Student: The target is a DUF1840 domain-containing protein from Alcaligenaceae, with this sequence: MLVVFHSKAAAEVLMFSKHALPILKAAGKPYTDTLPERGVITRDQLDAAIKGIEQAIASDTESEFPDDHNDNNDSKEHPIAQPVSFRRRAFPLLAMLRLSREHDADVIWEPAPTW

The starting binder is an antibody Fv: VH: EVQLVQSGAEVKKPGSSVKVSCKASGYTFNRYAISWVRQAPGQGLEWMGVILPLFGLANYAQKFQGRVTITADESTSTAYMELSSLRSEDTAVYYCARGLRLLSLRFAYWGQGTLVTVSS VL: NFMLTQPHSVSESPGKTVTISCTRSSGSDLKLNVQWYQQRPGSAPTTVIYENDKRPSGVPDRFSGSIDSSSNSASLTISGLKTEDEADYYCQSADDEEYYAVFGGGTKLTVL

Modelled complex:
Amino acid sequence: MLVVFHSKAAAEVLMFSKHALPILKAAGKPYTDTLPERGVITRDQLDAAIKGIEQAIASDTESEFPDDHNDNNDSKEHPIAQPVSFRRRAFPLLAMLRLSREHDADVIWEPAPTW
Amino acid sequence: EVQLVQSGAEVKKPGSSVKVSCKASGYTFNRYAISWVRQAPGQGLEWMGVILPLFGLANYAQKFQGRVTITADESTSTAYMELSSLRSEDTAVYYCARGLRLLSLRFAYWGQGTLVTVSS
Amino acid sequence: NFMLTQPHSVSESPGKTVTISCTRSSGSDLKLNVQWYQQRPGSAPTTVIYENDKRPSGVPDRFSGSIDSSSNSASLTISGLKTEDEADYYCQSADDEEYYAVFGGGTKLTVL
């Protein structure tokens, strides 16, 4: 499912729900297997959500910089052969959350109108 | 009037790449999804993928994943389809198509088609 | 992913009525939303039916579409057949959940 995120403070963000789910779990949502079609990160929740996503990005080393075995980031030289990292997928939503915190705005999501 | 005007026919060798363009006019380009559909000689229509220009988001049919790249240039109102590692079975007419509504995959407008011939 | 199955060919005489079927394989409980495209030899496809039963401006009212949810199928009906209706016809639907489109295999209509 394609979902769209809205905030008064930022441009819309669009992503597949399967990619949004791990980001929203990192933001503190209690979801397990399925993203609700609609939801909100209230302005009071934004600071904790941002910190949770930042922590998840910091721990996501295997997709971007495998530092245990490879020098000079050999995996970065082949982006087509690599899955898109959690960090790259999370960044647009993280930017929206930061702007929304700054402007005291809620963030909502809903199904994108693909019909 | 909505129009989709595609680049001209191409002849390619196996193992090369082709990049077909689709110039859009008559509407707000970045707001609408553009799909690519191909048709091999004597065969049916086959959906390849879609680009959402405003979001830079693409989605591909599983058959073409890893070989196709669909992009858009908002400044020229042009969508592109690039197919790599070409084989003789990639010989086809390639169409761009726009949906009825912003994100819709229900096609209302079609480009004129671009013949790509892959031969050794 | 689902499939759309069409007869390979149909034929009928001028002035008669023809129906082209489009059957979806196993899939969700969601209602069909089917488009029909006409393609004349050497030309790009054109939309003759969208959203099951709607005609774009300029499509004659002798073209009609319908769906049957119990058989998971759609139909294109062309009444008062004209020789100019001789073309290939494709049904198409989208999976709005996974965001992809599927075409039927196409039906060649011959007007004898």
């Amino acid at each position: 499912m394609l979902v769209v995120f809205h905030s008064k403070a930022a441009a819309e963000v669009l992503m597949f729900s399967k990619h949004a789910l791990p980001i929203l779990k990192a933001a503190g949502k209690p979801y397990t297997d399925t993203l609700p079609e609609r939801g909100v990160i209230t302005r009071d929740q934004l600071d904790a959500a941002i910190k949770g996503i930042e922590q998840a990005i910091a721990s996501d080393t295997e997709s971007e910089f495998p530092d245990d075995h490879n020098d000079n980031n050999d995996s970065k030289e082949h982006p087509i052969a690599q899955p898109v990292s959690f960090r790259r997928r999370a960044f647009p939503l993280l930017a929206m959350l930061r702007l929304s915190r700054e402007h005291d705005a809620d963030v909502i999501w809903e199904p994108a109108p693909t019909w | 009037e909505v129009q989709l005007v595609q680049s001209g026919a191409e002849v390619k060798k196996p193992g090369s790449s082709v990049k077909v363009s689709c110039k859009a006019s008559g509407y707000t380009f970045n707001r609408y999804a553009i799909s690519w559909v191909r048709q091999a000689p004597g065969q049916g229509l086959e959906w390849m993928g879609v680009i959402l220009p405003l979001f830079g988001l693409a989605n591909y049919a599983q058959k073409f994943q890893g070989r196709v790249t669909i992009t858009a240039d908002e400044s020229t109102s042009t969508a592109y389809m690039e197919l790599s590692s070409l084989r003789s079975e990639d010989t086809a007419v390639y169409y761009c198509a726009r949906g009825l509504r912003l994100l819709s995959l229900r096609f209302a407008y079609w480009g004129q088609g671009t013949l790509v011939t892959v031969s050794s | 992913n689902f499939m759309l199955t069409q007869p390979h060919s149909v034929s009928e005489s001028p002035g008669k009525t023809v129906t082209i079927s489009c059957t979806r394989s196993s899939g969700s409980d969601l209602k069909l939303n089917v488009q029909w495209y006409q393609q004349r030899p050497g030309s790009a496809p054109t939309t003759v039916i969208y959203e099951n039963d709607k005609r774009p401006s300029g499509v004659p009212d002798r073209f009609s579409g319908s769906i049957d949810s119990s058989s998971n199928s759609a139909s294109l009906t062309i009444s008062g057949l004209k020789t100019e209706d001789e073309a290939d016809y494709y049904c198409q639907s989208a999976d709005d959940e996974e965001y992809y489109a599927v075409f039927g295999g196409g039906t060649k209509l011959t007007v004898l």

Where does it sit on the target?

Tutor: All structures and outcomes here are computed predictions, not measurements. The site joins the target's N-terminal M1 and L2, a strand carrying L14 and F16, and the C-terminal loop from P113 to W115. On the binder, CDR-H2 faces the strand, CDR-H3 meets the C-terminal loop, and CDR-L3 reaches both termini. Binder residues are marked HC for heavy chain or LC for light chain, and numbered sequentially along each.

Student: What does LC E97K do in CDR-L3?

Tutor: It is predicted to strengthen binding. The glutamate lies against target M1, close to the like charge of target E37. Lysine keeps the packing and backbone hydrogen bond with M1 and adds a backbone bond to target L2. Relief of charge repulsion probably helps, and this candidate becomes the running best.

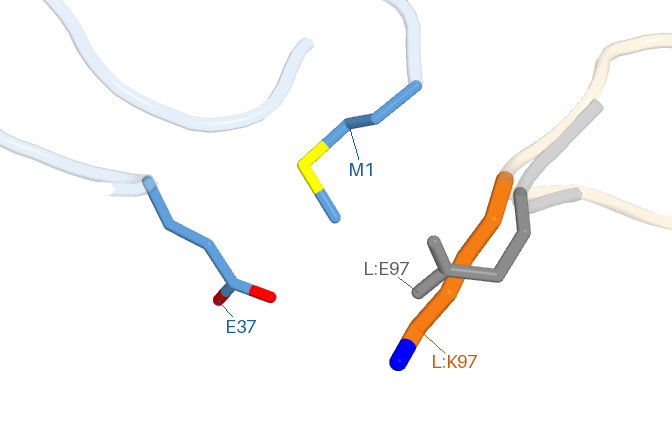
LC E97K near target M1 and E37, with the old binder laid onto the new pose, the old side chain gray, the new one orange and target residues blue. Only one of the repeated predictions is pictured each time, with dashes for its possible hydrogen bonds; the discussion ignores those that don't recur across predictions.

Student: What about HC L57E + LC V34A?

Tutor: This candidate ranks higher, and both mutations carry forward. In CDR-H2, HC L57 rests on target L2 and F16. Glutamate instead lies along target M15, F16 and H19, hydrogen bonds to H19 and forms a salt bridge with target R89. LC position 34, in CDR-L1, has no lasting target contact with either side chain.

Nearby, HC L52 gains packing with target L2, and HC F55 with target V13, while hydrogen bonds from HC R106 to the target T114 backbone and from LC K97 to target M1 drop out. The glutamate's polar partners could explain the gain, but neither mutation is tested alone.

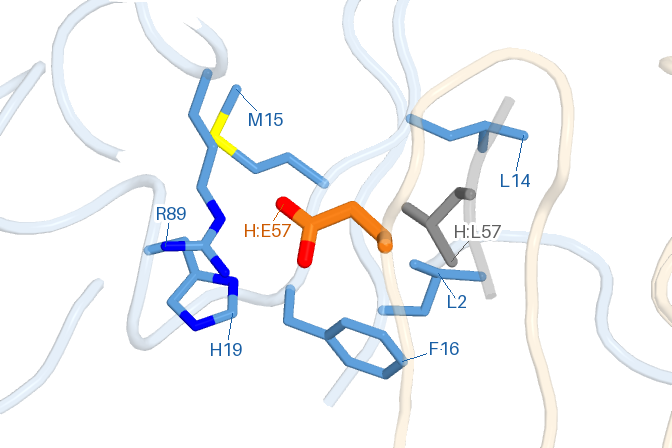
HC L57E among target L2, M15, F16, H19 and R89.

Student: How does HC E57T compare?

Tutor: Predicted binding is weaker. Threonine still touches target F16 but gives up M15, H19 and the salt bridge to R89. It seems too short for this polar edge of the site, and it has no charge to offer the arginine. HC E57 stays.

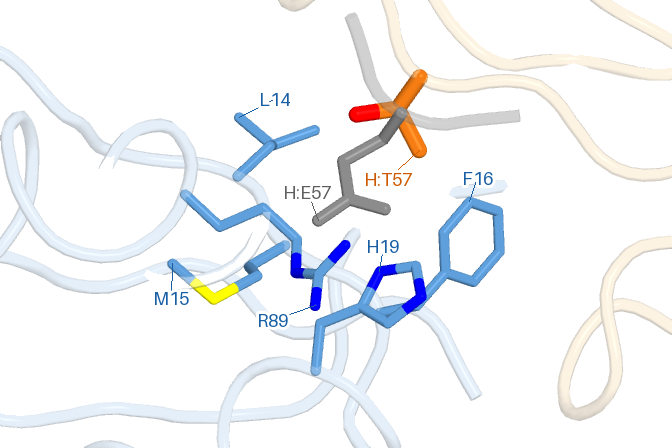
HC E57T beside target M15, F16, H19 and R89.

Student: And HC E57T + LC K97V?

Tutor: The pair ranks far lower than the running best. Threonine sheds the same contacts as before. LC K97 forms a salt bridge with target E37 in the running best, which valine cannot do, although it lies against target M1 and bonds to its backbone. Since the drop exceeds that of HC E57T alone, the lysine's charge probably matters too.

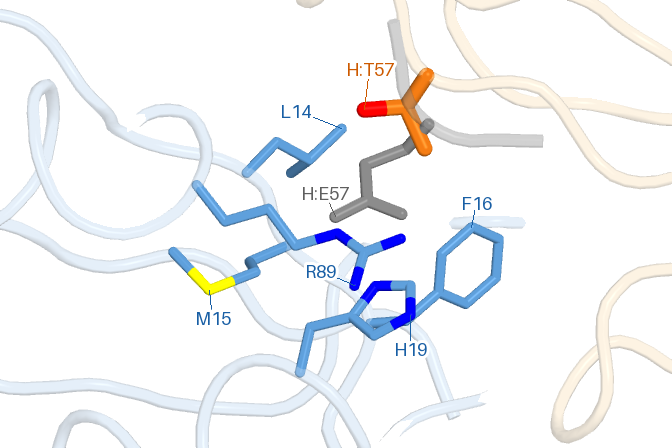
HC E57T in the paired candidate, with target F16, H19 and R89.

Student: In CDR-H3, what comes of HC L103Q + HC L105Y?

Tutor: The predicted effect is strongly negative. HC L103 nestles among target L2, L14, P113 and T114, whereas HC L105 only grazes T114. The candidate cannot be placed reliably on the target, so its new contacts are unknown. A polar glutamine may suit that largely hydrophobic patch poorly, but the tyrosine could share the blame.

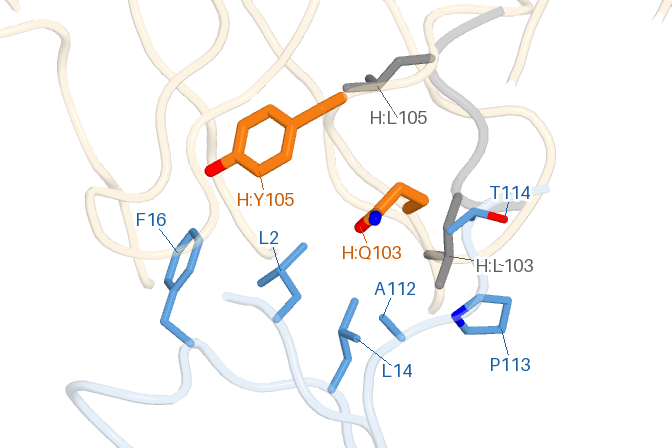
HC L103Q + HC L105Y with target L2, L14, P113 and T114.

Student: Back in CDR-L3, how does LC Y99N fare?

Tutor: It is predicted to impair binding severely. The tyrosine spans target L2, F16 and T114, touching each segment of the site. No dependable pose emerges with asparagine, which is small and polar and presumably cannot cover the surface that the ring does.

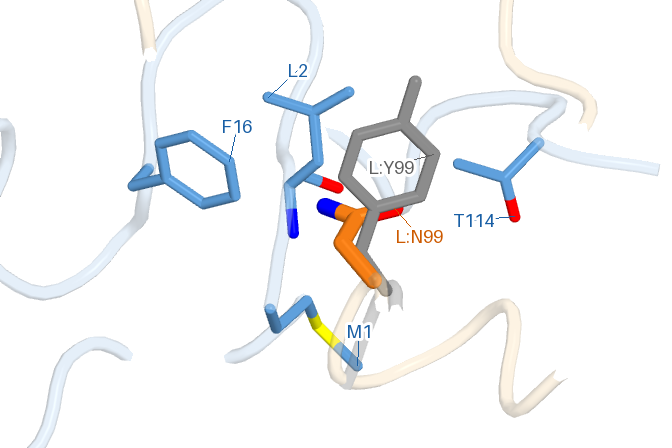
LC Y99N laid onto the earlier design's pose, beside target L2, F16 and T114.

Student: What happens with HC R101K in CDR-H3?

Tutor: Predicted binding is essentially unchanged. Arginine hydrogen bonds to the backbone of target W115, while lysine only brushes that residue. This suggests that the bond is dispensable, at least when the positive charge remains. The running best keeps its arginine.

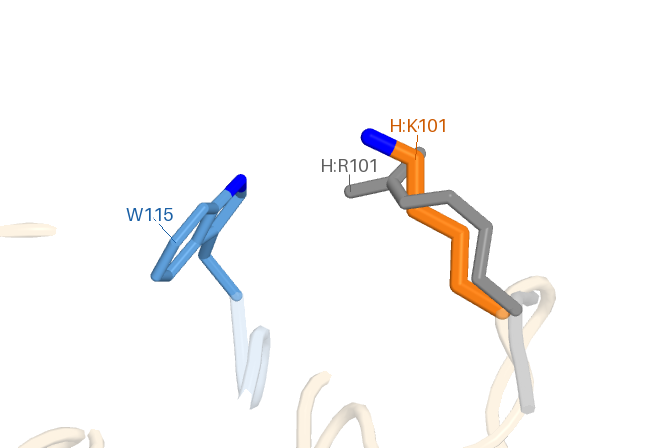
HC R101K next to target W115.

Student: And LC D96P + LC E98Y in CDR-L3?

Tutor: Predicted binding is much weaker. LC D96 makes a backbone hydrogen bond with target T114 and leans on T114 and W115; proline retains the T114 contacts but loses W115. The faint touch of LC E98 on target M1 disappears with tyrosine. Farther off, HC E57 loses its packing with target M15 and H19, so the binder may shift as a whole. The two mutations' shares cannot be separated.

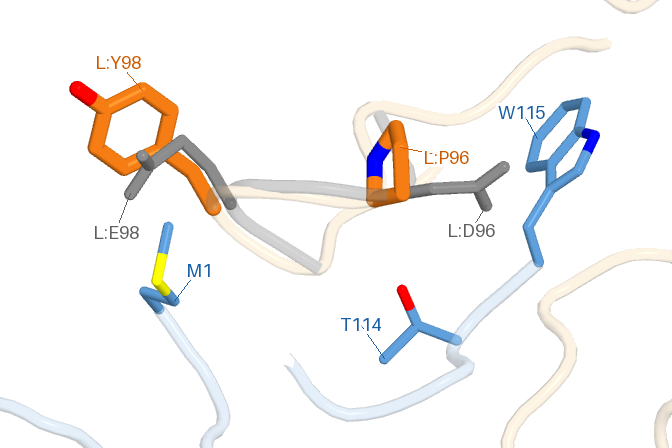
LC D96P + LC E98Y near target M1, T114 and W115.

Student: What does LC E98I do alone?

Tutor: It ranks far lower, with no trustworthy placement on the target. The glutamate hardly meets target M1, so the contacts do not explain a loss this large. An effect on the loop's shape is possible, but that is conjecture.

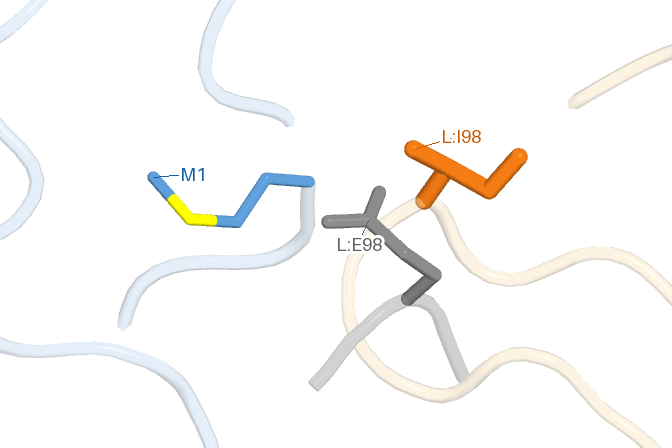
LC E98I beside target M1.

Student: How about HC R106I + LC Y99H?

Tutor: Together they are predicted to weaken binding greatly. In the running best, HC R106 of CDR-H3 lies against target W115, and LC Y99 covers target L2, F16 and T114. The candidate's pose is too uncertain to show what replaces these contacts, and either mutation could be responsible.

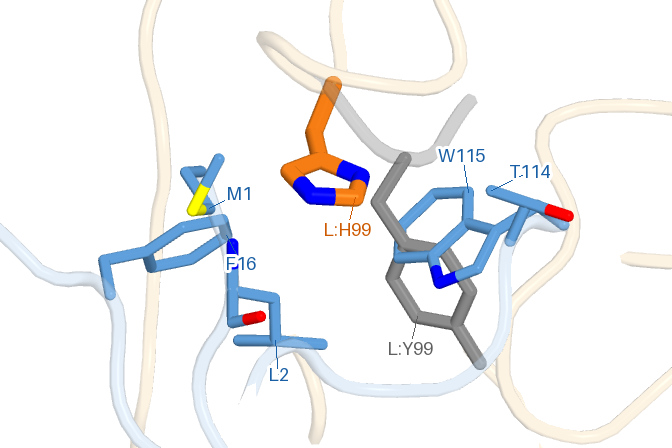
LC Y99H with target L2, F16, T114 and W115.

Student: What is the result for LC Y99I?

Tutor: The predicted effect is sharply negative, and the complex has no settled arrangement. Isoleucine is hydrophobic, yet it fares badly, as asparagine does. The surface formed by target L2, F16 and T114 therefore seems to need tyrosine's reach and flat ring, beyond simple greasiness.

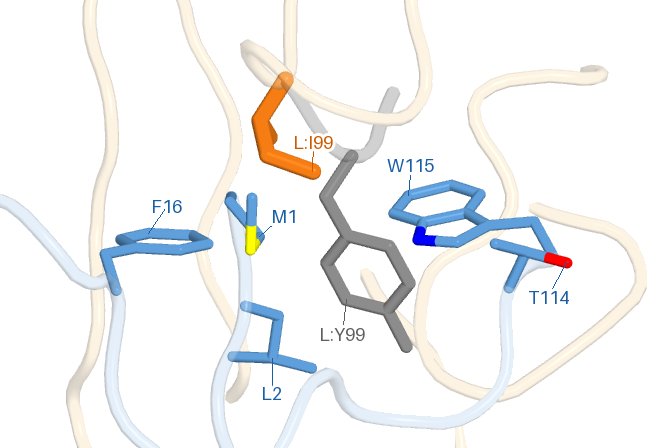
LC Y99I among target L2, F16 and T114.

Student: And HC L103F?

Tutor: This candidate ranks much lower. Leucine fits between target L2, L14, P113 and T114, while phenylalanine yields no reliable pose. Its larger, rigid ring may crowd that space. A need for both moderate size and hydrophobicity would also fit the earlier pair containing glutamine.

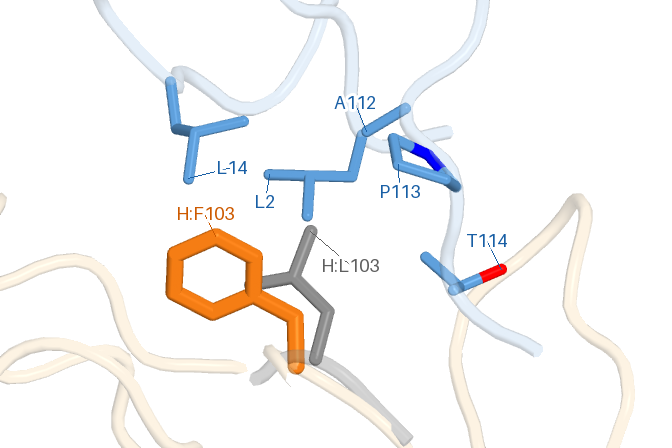
HC L103F laid onto the earlier design's pose, with target L2, L14, P113 and T114.

Student: What does HC R106I do by itself?

Tutor: Predicted binding is far weaker, even with LC Y99 intact. Arginine's flat, charged end can pair favorably with an aromatic ring such as that of target W115. Isoleucine lacks both the charge and the length, a plausible cause, although its own contacts cannot be established. The effect of LC Y99H alone remains unknown.

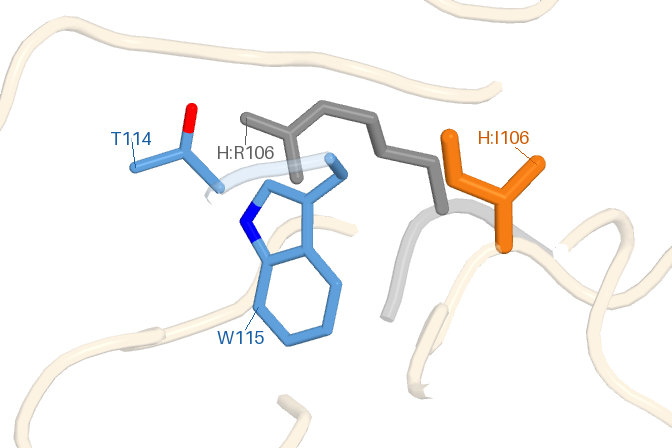
HC R106I near target T114 and W115.

Student: How does HC R106F compare with the running best?

Tutor: It is predicted to impair binding heavily. Phenylalanine could in principle stack on target W115 where the arginine lies, but no credible pose results. Flatness and bulk apparently do not suffice.

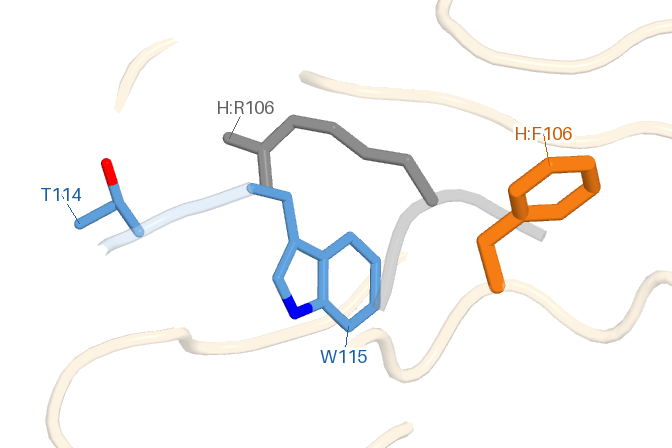
HC R106F beside target T114 and W115.

Student: And HC R106G?

Tutor: It too ranks far lower, and its placement is unresolved. Glycine removes the side chain that meets target W115 and may loosen the loop. Branched, aromatic and minimal replacements all fare poorly, which points to arginine's combination of length and charge.

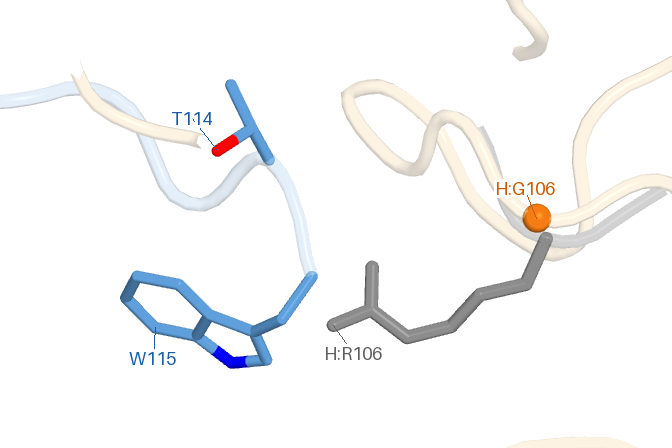
HC R106G with target T114 and W115.

Student: What about HC L102R, in the same loop?

Tutor: It is predicted to improve binding. Leucine has no persistent contact with the target, whereas arginine reaches target E12 and forms a salt bridge. The gain likely comes from giving that acidic loop residue a partner without sacrificing existing packing. This candidate becomes the running best.

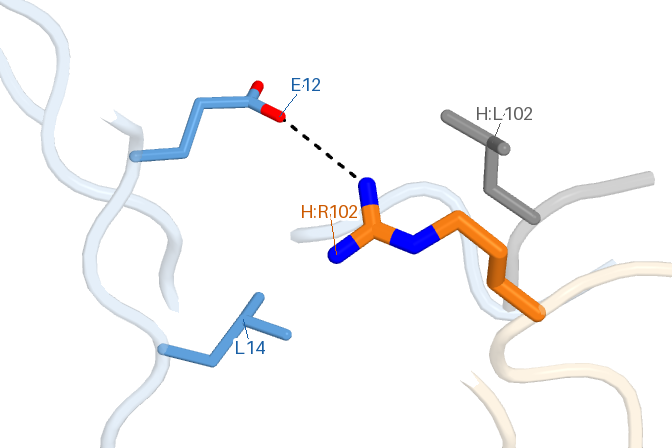
HC L102R near target E12 and L14.

Student: Which design ranks highest overall?

Tutor: The one carrying HC L57E + HC L102R + LC V34A + LC E97K. Its predicted binding is far stronger than the start's, and its interface is modelled with confidence.

Its sequence is: VH: EVQLVQSGAEVKKPGSSVKVSCKASGYTFNRYAISWVRQAPGQGLEWMGVILPLFGEANYAQKFQGRVTITADESTSTAYMELSSLRSEDTAVYYCARGLRRLSLRFAYWGQGTLVTVSS VL: NFMLTQPHSVSESPGKTVTISCTRSSGSDLKLNAQWYQQRPGSAPTTVIYENDKRPSGVPDRFSGSIDSSSNSASLTISGLKTEDEADYYCQSADDKEYYAVFGGGTKLTVL

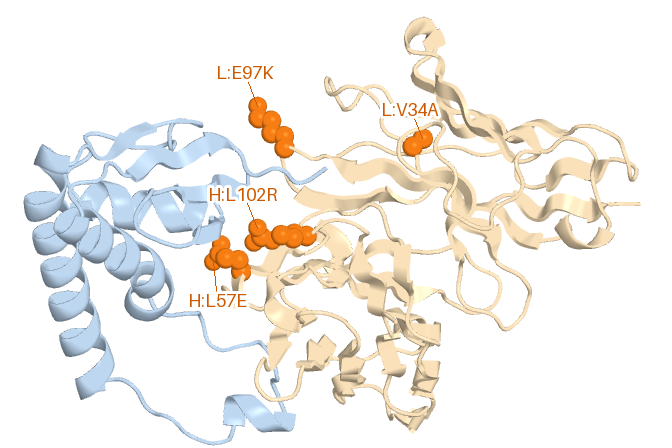
The whole final complex, with the target pale blue, the binder pale orange and side chains that differ from the start as orange spheres.

Student: So what does this target want from a binder?

Tutor: The predictions favor a closely fitted center: leucine at HC 103 among target L2, L14, P113 and T114, tyrosine at LC 99 across target L2, F16 and T114, and arginine at HC 106 against target W115. HC L52, F55 and N59 add packing, and HC S104 bonds to the target W115 backbone, though no candidate varies them.

Around that center, they favor complementary charges: glutamate at HC 57 for target H19 and R89, lysine at LC 97 for target E37, and arginine at HC 102 for target E12. HC 101 tolerates lysine as well as arginine.

They disfavor an acid next to target E37, a short neutral residue at HC 57, and changes to the size or character of the central side chains. They also favor keeping LC D96 and E98, the latter showing that a residue with little contact is not necessarily free to change.